# Designing a minibinder against a bacterial isomerase

The target is (4S)-4-hydroxy-5-phosphonooxypentane-2,3-dione isomerase from Actinomycetes.

Target sequence: MYTLFVMLDVHADRVDEFLDAITVNATASLRDEPGCLAFDVHRDAENPTRFYLYEIYADEDAFRVAHRGAPHYARWQDAAKRCVVDGSHRNTFAHPVHLGGTAATG

Starting binder: SKAKEILKEINEILKPYPGKYLKIDEDPSAEKMSYFVMWLRRQIRRKELGGEKVAGLTDEEIEKLIKLAQEYIELLNN

A model of the two together, with the target as the first chain:
Amino acid sequence: MYTLFVMLDVHADRVDEFLDAITVNATASLRDEPGCLAFDVHRDAENPTRFYLYEIYADEDAFRVAHRGAPHYARWQDAAKRCVVDGSHRNTFAHPVHLGGTAATG
Amino acid sequence: SKAKEILKEINEILKPYPGKYLKIDEDPSAEKMSYFVMWLRRQIRRKELGGEKVAGLTDEEIEKLIKLAQEYIELLNN
């Protein structure tokens, strides 16, 4: 299992375009990638133009090869060029130690 | 043991399917088996969203695998 935390800032006048684009990317990832297990989008509680992504992949290659090689990822990259503040994008990679929830705890 | 019997039954269902996502290590932990349950449930959800089935698993096989994996987890946690 391979976890990705993303932080990014969005131009104030492009938030609606960003939300549409990231929702399309998240939906396509969860539909078309057998290795995508979670793709959650969060808005900062106090800063309306800051967002967090929480993504889980079956392994590193499910992210690095399958997700990054998908046509919906390329379309997301084009939208991100317009919507995301240059230099704000930050990726943090992790491996799960424990995933809480009804399905995970059995 | 009951846990090993369940694992054998899981492996018999998976045996005809060669995909990398359908391989279970020897003596998986409850935590690793829970990741397999997550993956199985995601395949059901992908199909509901219009995605393609993985490796030709039937809906009946996926449901049976989830039940067996949850039984395995319960045995290891008790």

All structures and binding changes described here are computer predictions, not laboratory measurements.

## 1. Q70E

What does Q70E, a new negative charge in the binder's third helix, do? It is expected to enhance affinity, and the variant becomes the parent sequence for the next round. Neither glutamine nor glutamate keeps steady contact with the target here, so the contacts do not explain the gain.

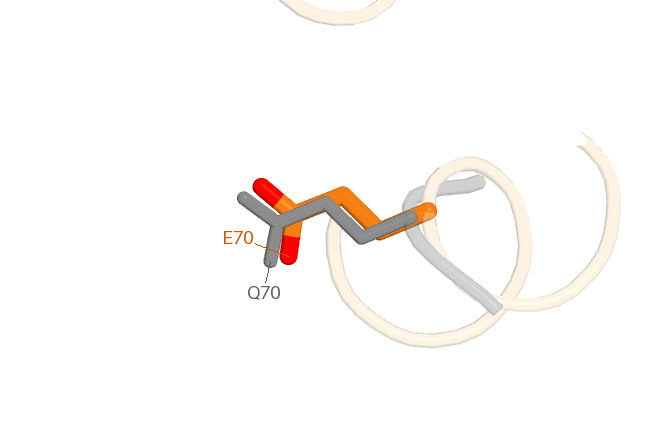
Q70E, with the old side chain gray and the new one orange; target residues, blue when shown, are too distant to appear. The close-ups each come from a single predicted structure, whose polar contacts are dashed; only those that persist from model to model count as bonds in the text.

## 2. L49P+V54W

How does L49P+V54W fare in helix 2 and the following loop? It ranks far lower, with no reliable binding pose, and the parent sequence stays. L49 had rested against target R31, and V54 against target P34. Proline may disrupt the helix, or tryptophan may be too bulky for valine's place.

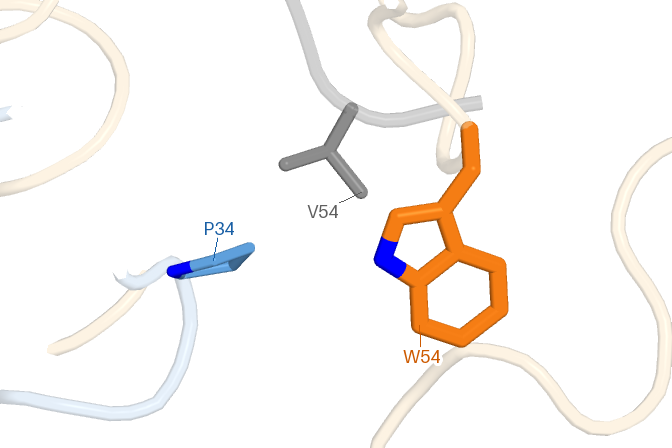
V54W beside target P34, overlaid on the parent's pose.

## 3. K47I+E48K

What if K47I+E48K removes one charge from helix 2 and reverses the next? The modelled interaction gets stronger, and both substitutions join the parent sequence. Neither position touches the target consistently, before or after. An indirect effect on the helix is possible, but neither substitution can be credited alone.

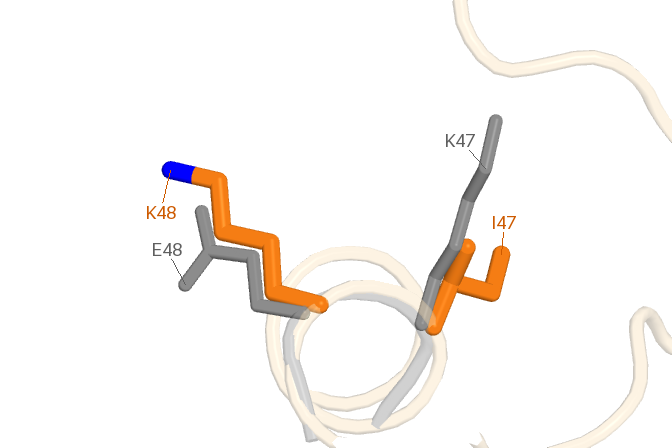
K47I+E48K, with no target residue near enough to draw.

## 4. R45I+G50Q

Does R45I+G50Q help or hurt around the end of helix 2? It is predicted to destabilize the complex severely and is dropped. In the parent, R45 lies against target G106 and G50 grazes target R31; the variant cannot be placed with confidence. Isoleucine may lack arginine's reach, or the loop may need glycine's flexibility.

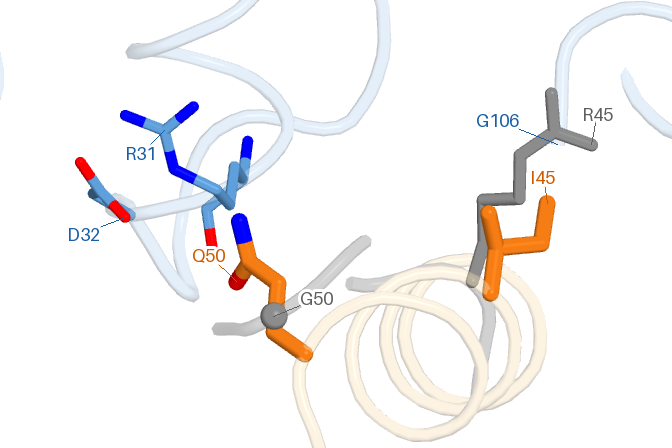
R45I+G50Q on the parent's pose, near target R31, D32 and G106.

## 5. K20R+R45Y

What happens with K20R+R45Y, which keeps a loop's positive charge and adds a ring to helix 2? The pair comes out far behind in the prediction and is set aside. K20 had formed a salt bridge with target D59, while R45 met target G106. Arginine could in principle preserve that bridge, which casts suspicion on tyrosine, but there is no dependable pose to check.

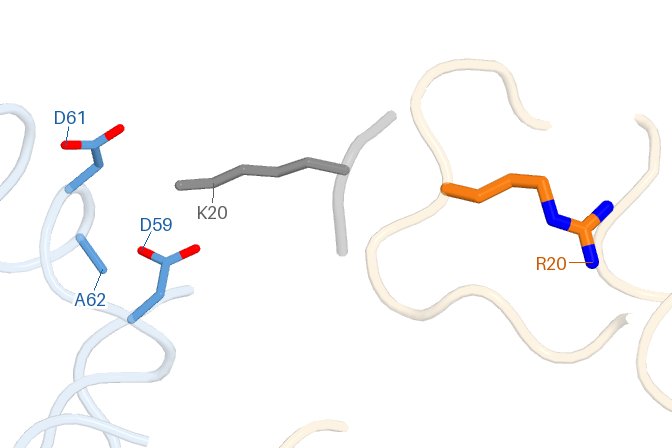
K20R on the parent's pose, with target D59, D61 and A62.

## 6. R42N+R46K

How does helix 2 respond to shorter polar side chains in R42N+R46K? Affinity is expected to fall sharply, so the parent is retained. R42 had hydrogen-bonded to the backbone of target L30 and G106 and leaned on target L37. R46 had bonded to the backbone of target R31 while lying across target L30 and P34. The variant has no convincing pose, perhaps because neither replacement matches arginine's combination of length and hydrogen-bond donors.

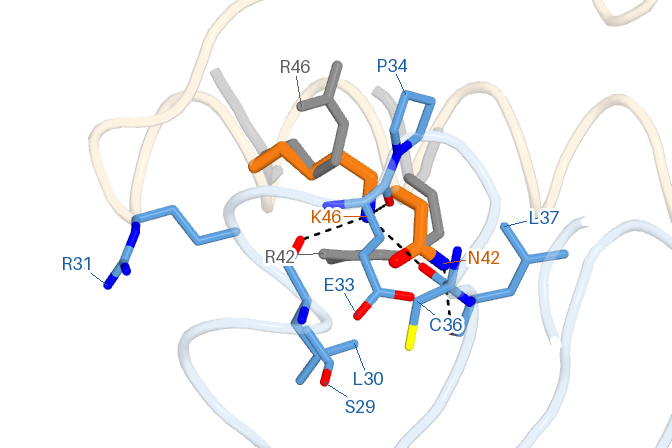
R42N+R46K among target residues including L30, R31, P34 and L37.

## 7. Q43Y+L49N

Where does Q43Y+L49N, also in helix 2, rank? Far below the parent, which stays in place. Q43 had touched target P34 and hydrogen-bonded to its backbone, and L49 had pressed against target R31. No trustworthy pose emerges: tyrosine may not fit glutamine's bonding geometry, and asparagine offers less nonpolar surface than leucine.

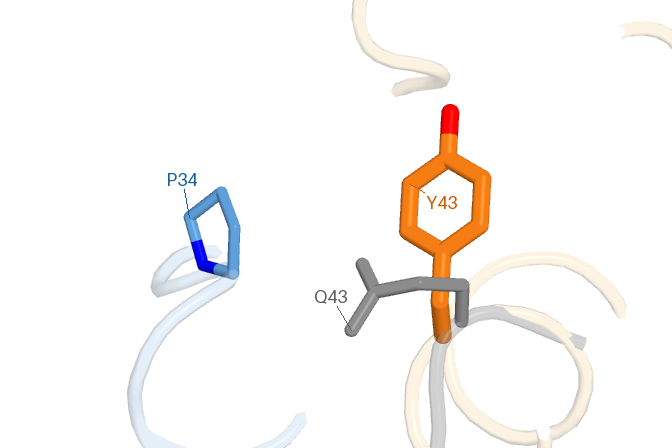
Q43Y beside target P34, superimposed on the parent's pose.

## 8. R45Q+G51E

What comes of making helix 2 and its loop more negative with R45Q+G51E? The modelled interaction gets much weaker, and the pair is discarded. The contact of R45 with target G106 and the light touch of G51 on target R31 both disappear.

The binder also shifts. Y35 gains target L37 and W39 settles against target E33 and P34, but W39 loses its hydrogen bond to that proline's backbone. The K20 bridge to target D59 and the M38 contact with target M1 go too, and the new packing apparently cannot compensate.

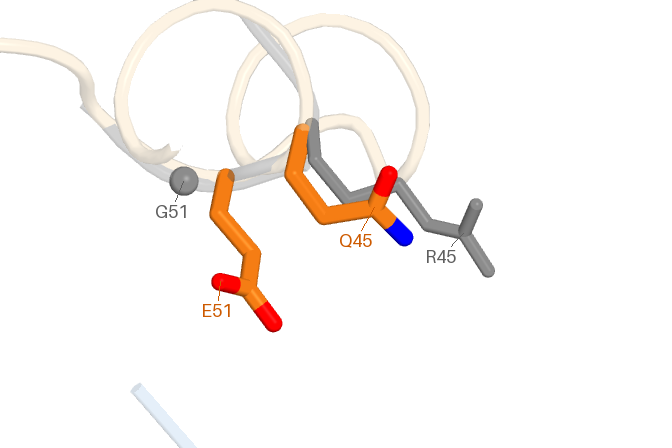
R45Q+G51E, with the parent overlaid on the new pose and no target residue in range.

## 9. I10M

What about I10M, a swap of hydrophobic residues in helix 1? It is expected to reduce affinity greatly, leaves the pose uncertain and is not kept. I10 has no lasting target contact, so the interface offers no explanation. Flexible methionine might disturb the binder's own packing.

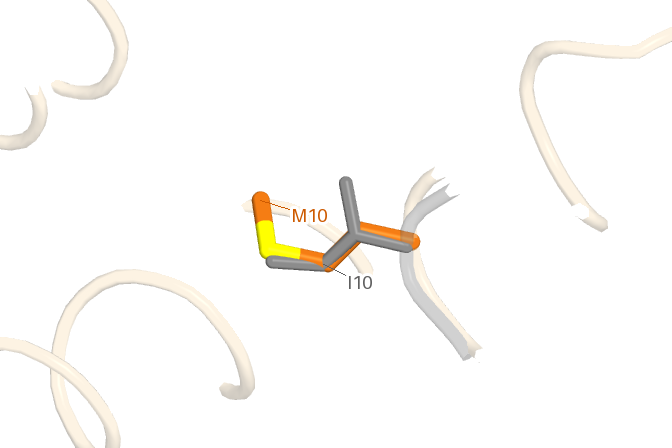
I10M on the parent's pose, with no target residue close enough to show.

## 10. Y35F+R46S

How does trimming two side chains of helix 2 with Y35F+R46S turn out? It ranks much lower and is left behind. Y35 had touched target M1 and L99; in the variant's different pose, F35 meets target M1, L37 and A58. S46 keeps none of arginine's contacts with target L30, R31 and P34. Serine is probably too short, though the missing tyrosine hydroxyl could also matter.

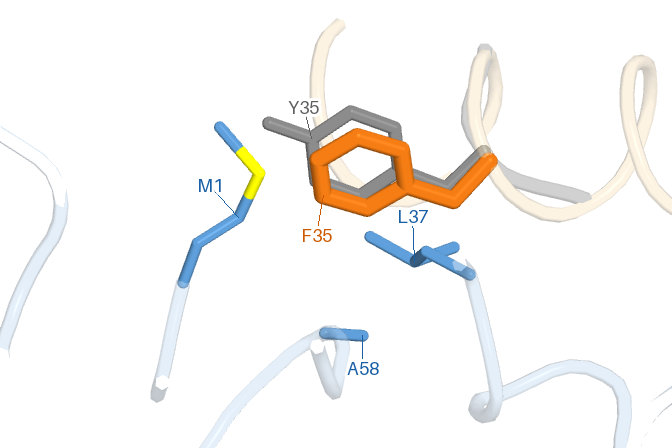
Y35F with target M1, L37 and A58, the parent overlaid on the new pose.

## 11. Y21K+M38H

What does added polarity from Y21K+M38H bring? A large predicted destabilization, with no settled pose, so the parent stands. The loop residue Y21 had covered target P34, G35 and A58, and M38 in helix 2 had nestled against target M1 and L37. These largely nonpolar surfaces probably suit lysine and histidine less well.

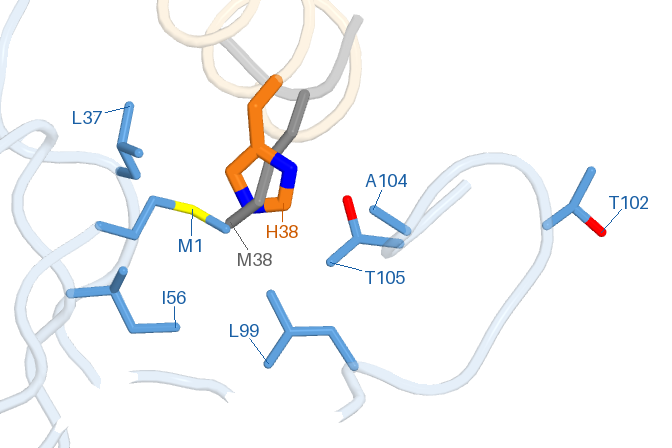
M38H amid target residues including M1, L37 and L99.

## 12. G51A+V54I

How much does G51A+V54I, adding one carbon at each of two loop positions, matter? The variant falls far behind in the prediction and is dropped. G51 had brushed target R31 and V54 had sat against target P34, but the new pose is unresolved. This loop may have little spare room, or may depend on a backbone shape that glycine allows.

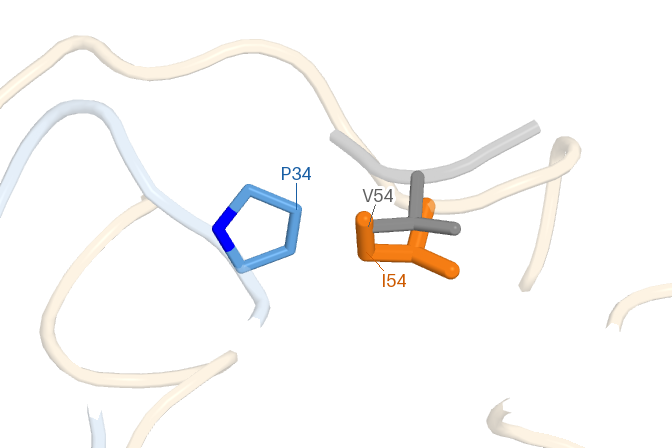
V54I next to target P34.

## 13. R42I+L49I

What follows when R42I+L49I puts two isoleucines into helix 2? The modelled interaction weakens drastically, and neither is adopted. Isoleucine's side chain cannot make the hydrogen bonds that R42 gave to target L30 and G106. Its branching might also alter how position 49 meets target R31, though no reliable pose shows this.

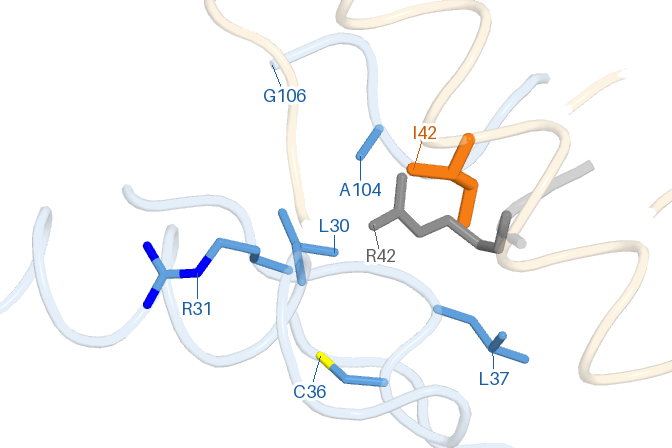
R42I with nearby target residues including L30, L37 and G106.

## 14. R42V+R46N

How do valine and asparagine serve in R42V+R46N? They are expected to reduce affinity steeply, and the parent carries on. The binder again lacks a credible placement. As in round 6, shorter side chains probably cannot reach the backbone of target L30 and R31, where the arginines bonded.

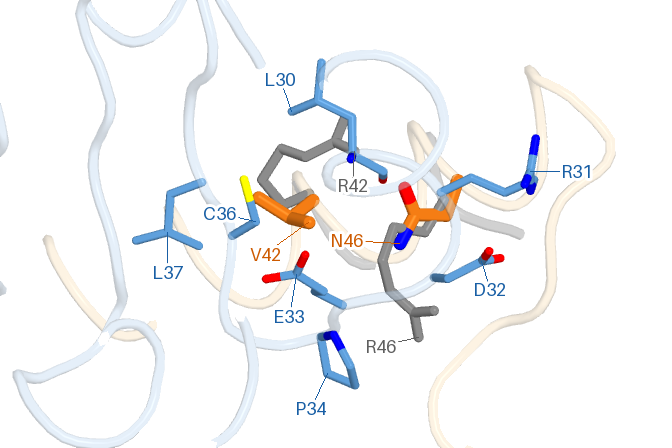
R42V+R46N on the parent's pose, near target L30, R31, P34 and L37.

## 15. K20H+R46Y

What if K20H+R46Y trades two positive side chains for rings? The design ranks far lower, has no clear pose and is rejected. Mostly neutral histidine is likely a poorer partner than lysine for target D59. Tyrosine offers bulk, but may not reproduce the hydrogen bond from R46 to the backbone of target R31.

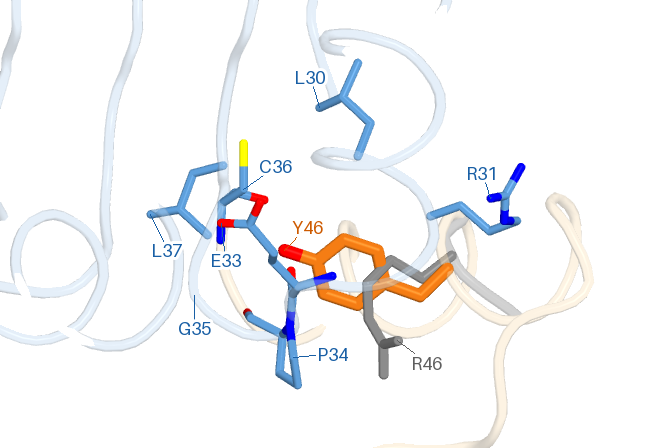
R46Y on the parent's pose, facing target L30, R31 and P34.

## 16. M38N+W39M

Which way does M38N+W39M, at adjacent sites in helix 2, move the prediction? Strongly toward a less stable complex, so the parent is unchanged. Both original residues touched target L37, with M38 also reaching target M1 and W39 bonding to the backbone of target P34. The pose becomes doubtful, plausibly because asparagine is small and polar and methionine lacks tryptophan's ring NH donor.

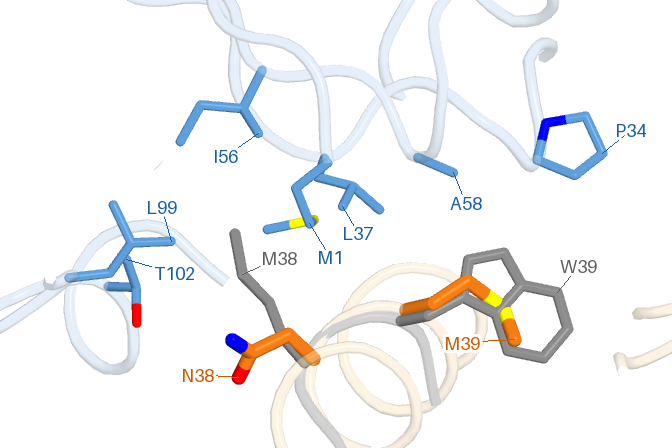
M38N+W39M on the parent's pose, near target M1, P34 and L37.

## 17. K53P+A55P

What do two prolines, K53P+A55P, do in the loop after helix 2? They are predicted to stabilize the complex and enter the parent sequence. Neither site holds a target contact in either version, and the gain comes despite losing the salt bridge from K20 to target D59. Proline restricts backbone motion, so a stiffer loop is one possible reason.

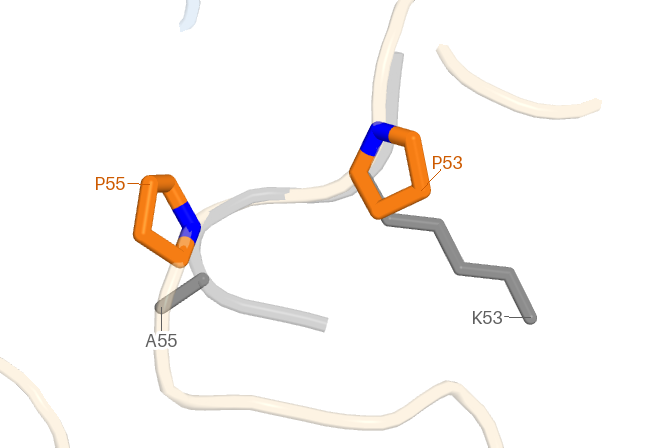
K53P+A55P, with no target residue within drawing distance.

## 18. Q43M

How does Q43M, a nonpolar substitution of similar size in helix 2, compare with this new parent? It comes out far behind in the prediction, without a dependable pose, and glutamine stays. Methionine cannot donate glutamine's hydrogen bond to the backbone of target P34. Because the substitution comes alone, it suggests that this bond matters, which also fits round 7.

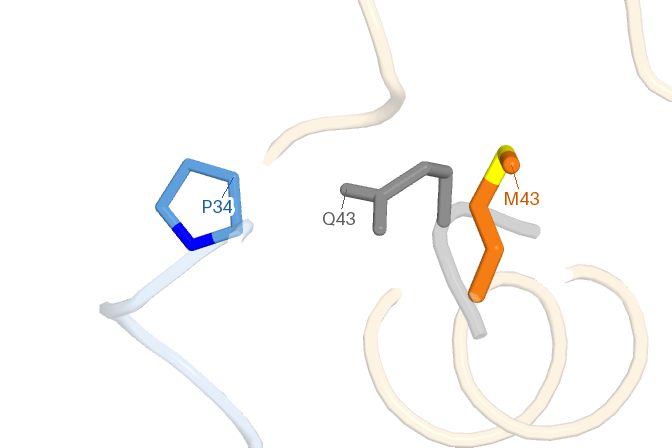
Q43M alongside target P34.

## 19. Y35K

What results when Y35K puts a positive charge early in helix 2? The modelled interaction gets far weaker, and tyrosine is retained. Y35 had spanned target M1, P96 and L99, whereas lysine touches only M1. W39 also loses target L37, and R46 loses target L30. K20 gains salt bridges to target D59 and D61, but these seem not to repay the lost nonpolar packing.

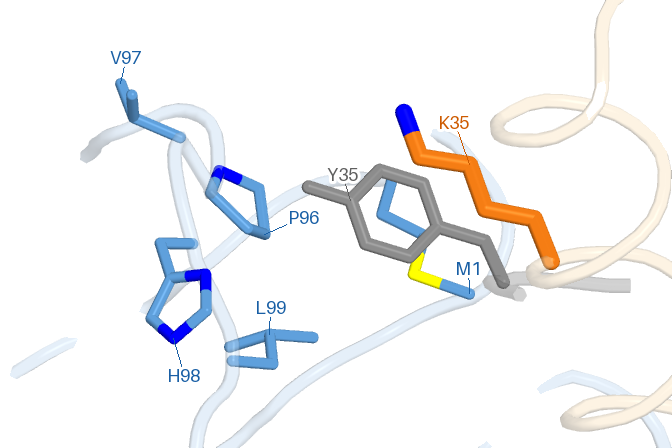
Y35K with target M1, P96, V97, H98 and L99.

## What the predictions favor

The best design carries Q70E+K47I+E48K+K53P+A55P. It ranks far above the start, and its predicted interface is moderately confident.

Final binder: SKAKEILKEINEILKPYPGKYLKIDEDPSAEKMSYFVMWLRRQIRRIKLGGEPVPGLTDEEIEKLIKLAEEYIELLNN

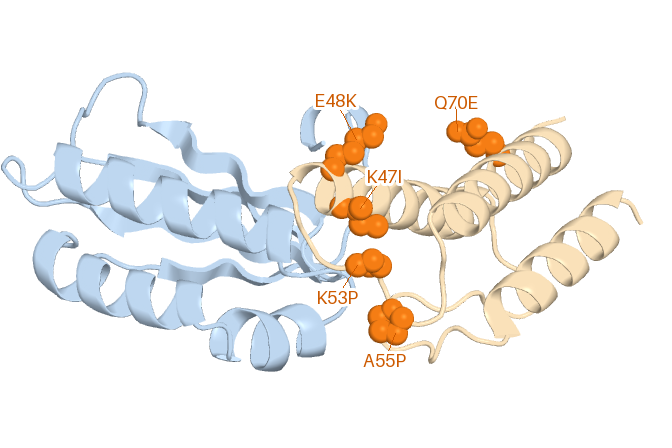
The final complex, with the target pale blue, the binder pale orange and side chains changed from the start as orange spheres.

The predictions favor a helix that offers hydrogen bonds to the target's backbone: binder R42 to target L30, R46 to target R31, and W39 and Q43 to target P34. Around these donors they favor aromatic or hydrophobic side chains. Binder Y35 and M38 together cover target M1, L37, P96 and L99, Y21 and L22 lie by target A58, and L49 rests on target R31. The evidence is clearest for Y35 and Q43, each of which was changed alone.

The changes to avoid are those that shorten the arginines, remove the donors or put polar groups on the nonpolar patch. Every pair altering binder R45, G50, G51 or V54 also ranks far lower, while the salt bridge to target D59 appears dispensable. All the predicted gains come from keeping the contacting residues and changing positions that have no steady contact with the target.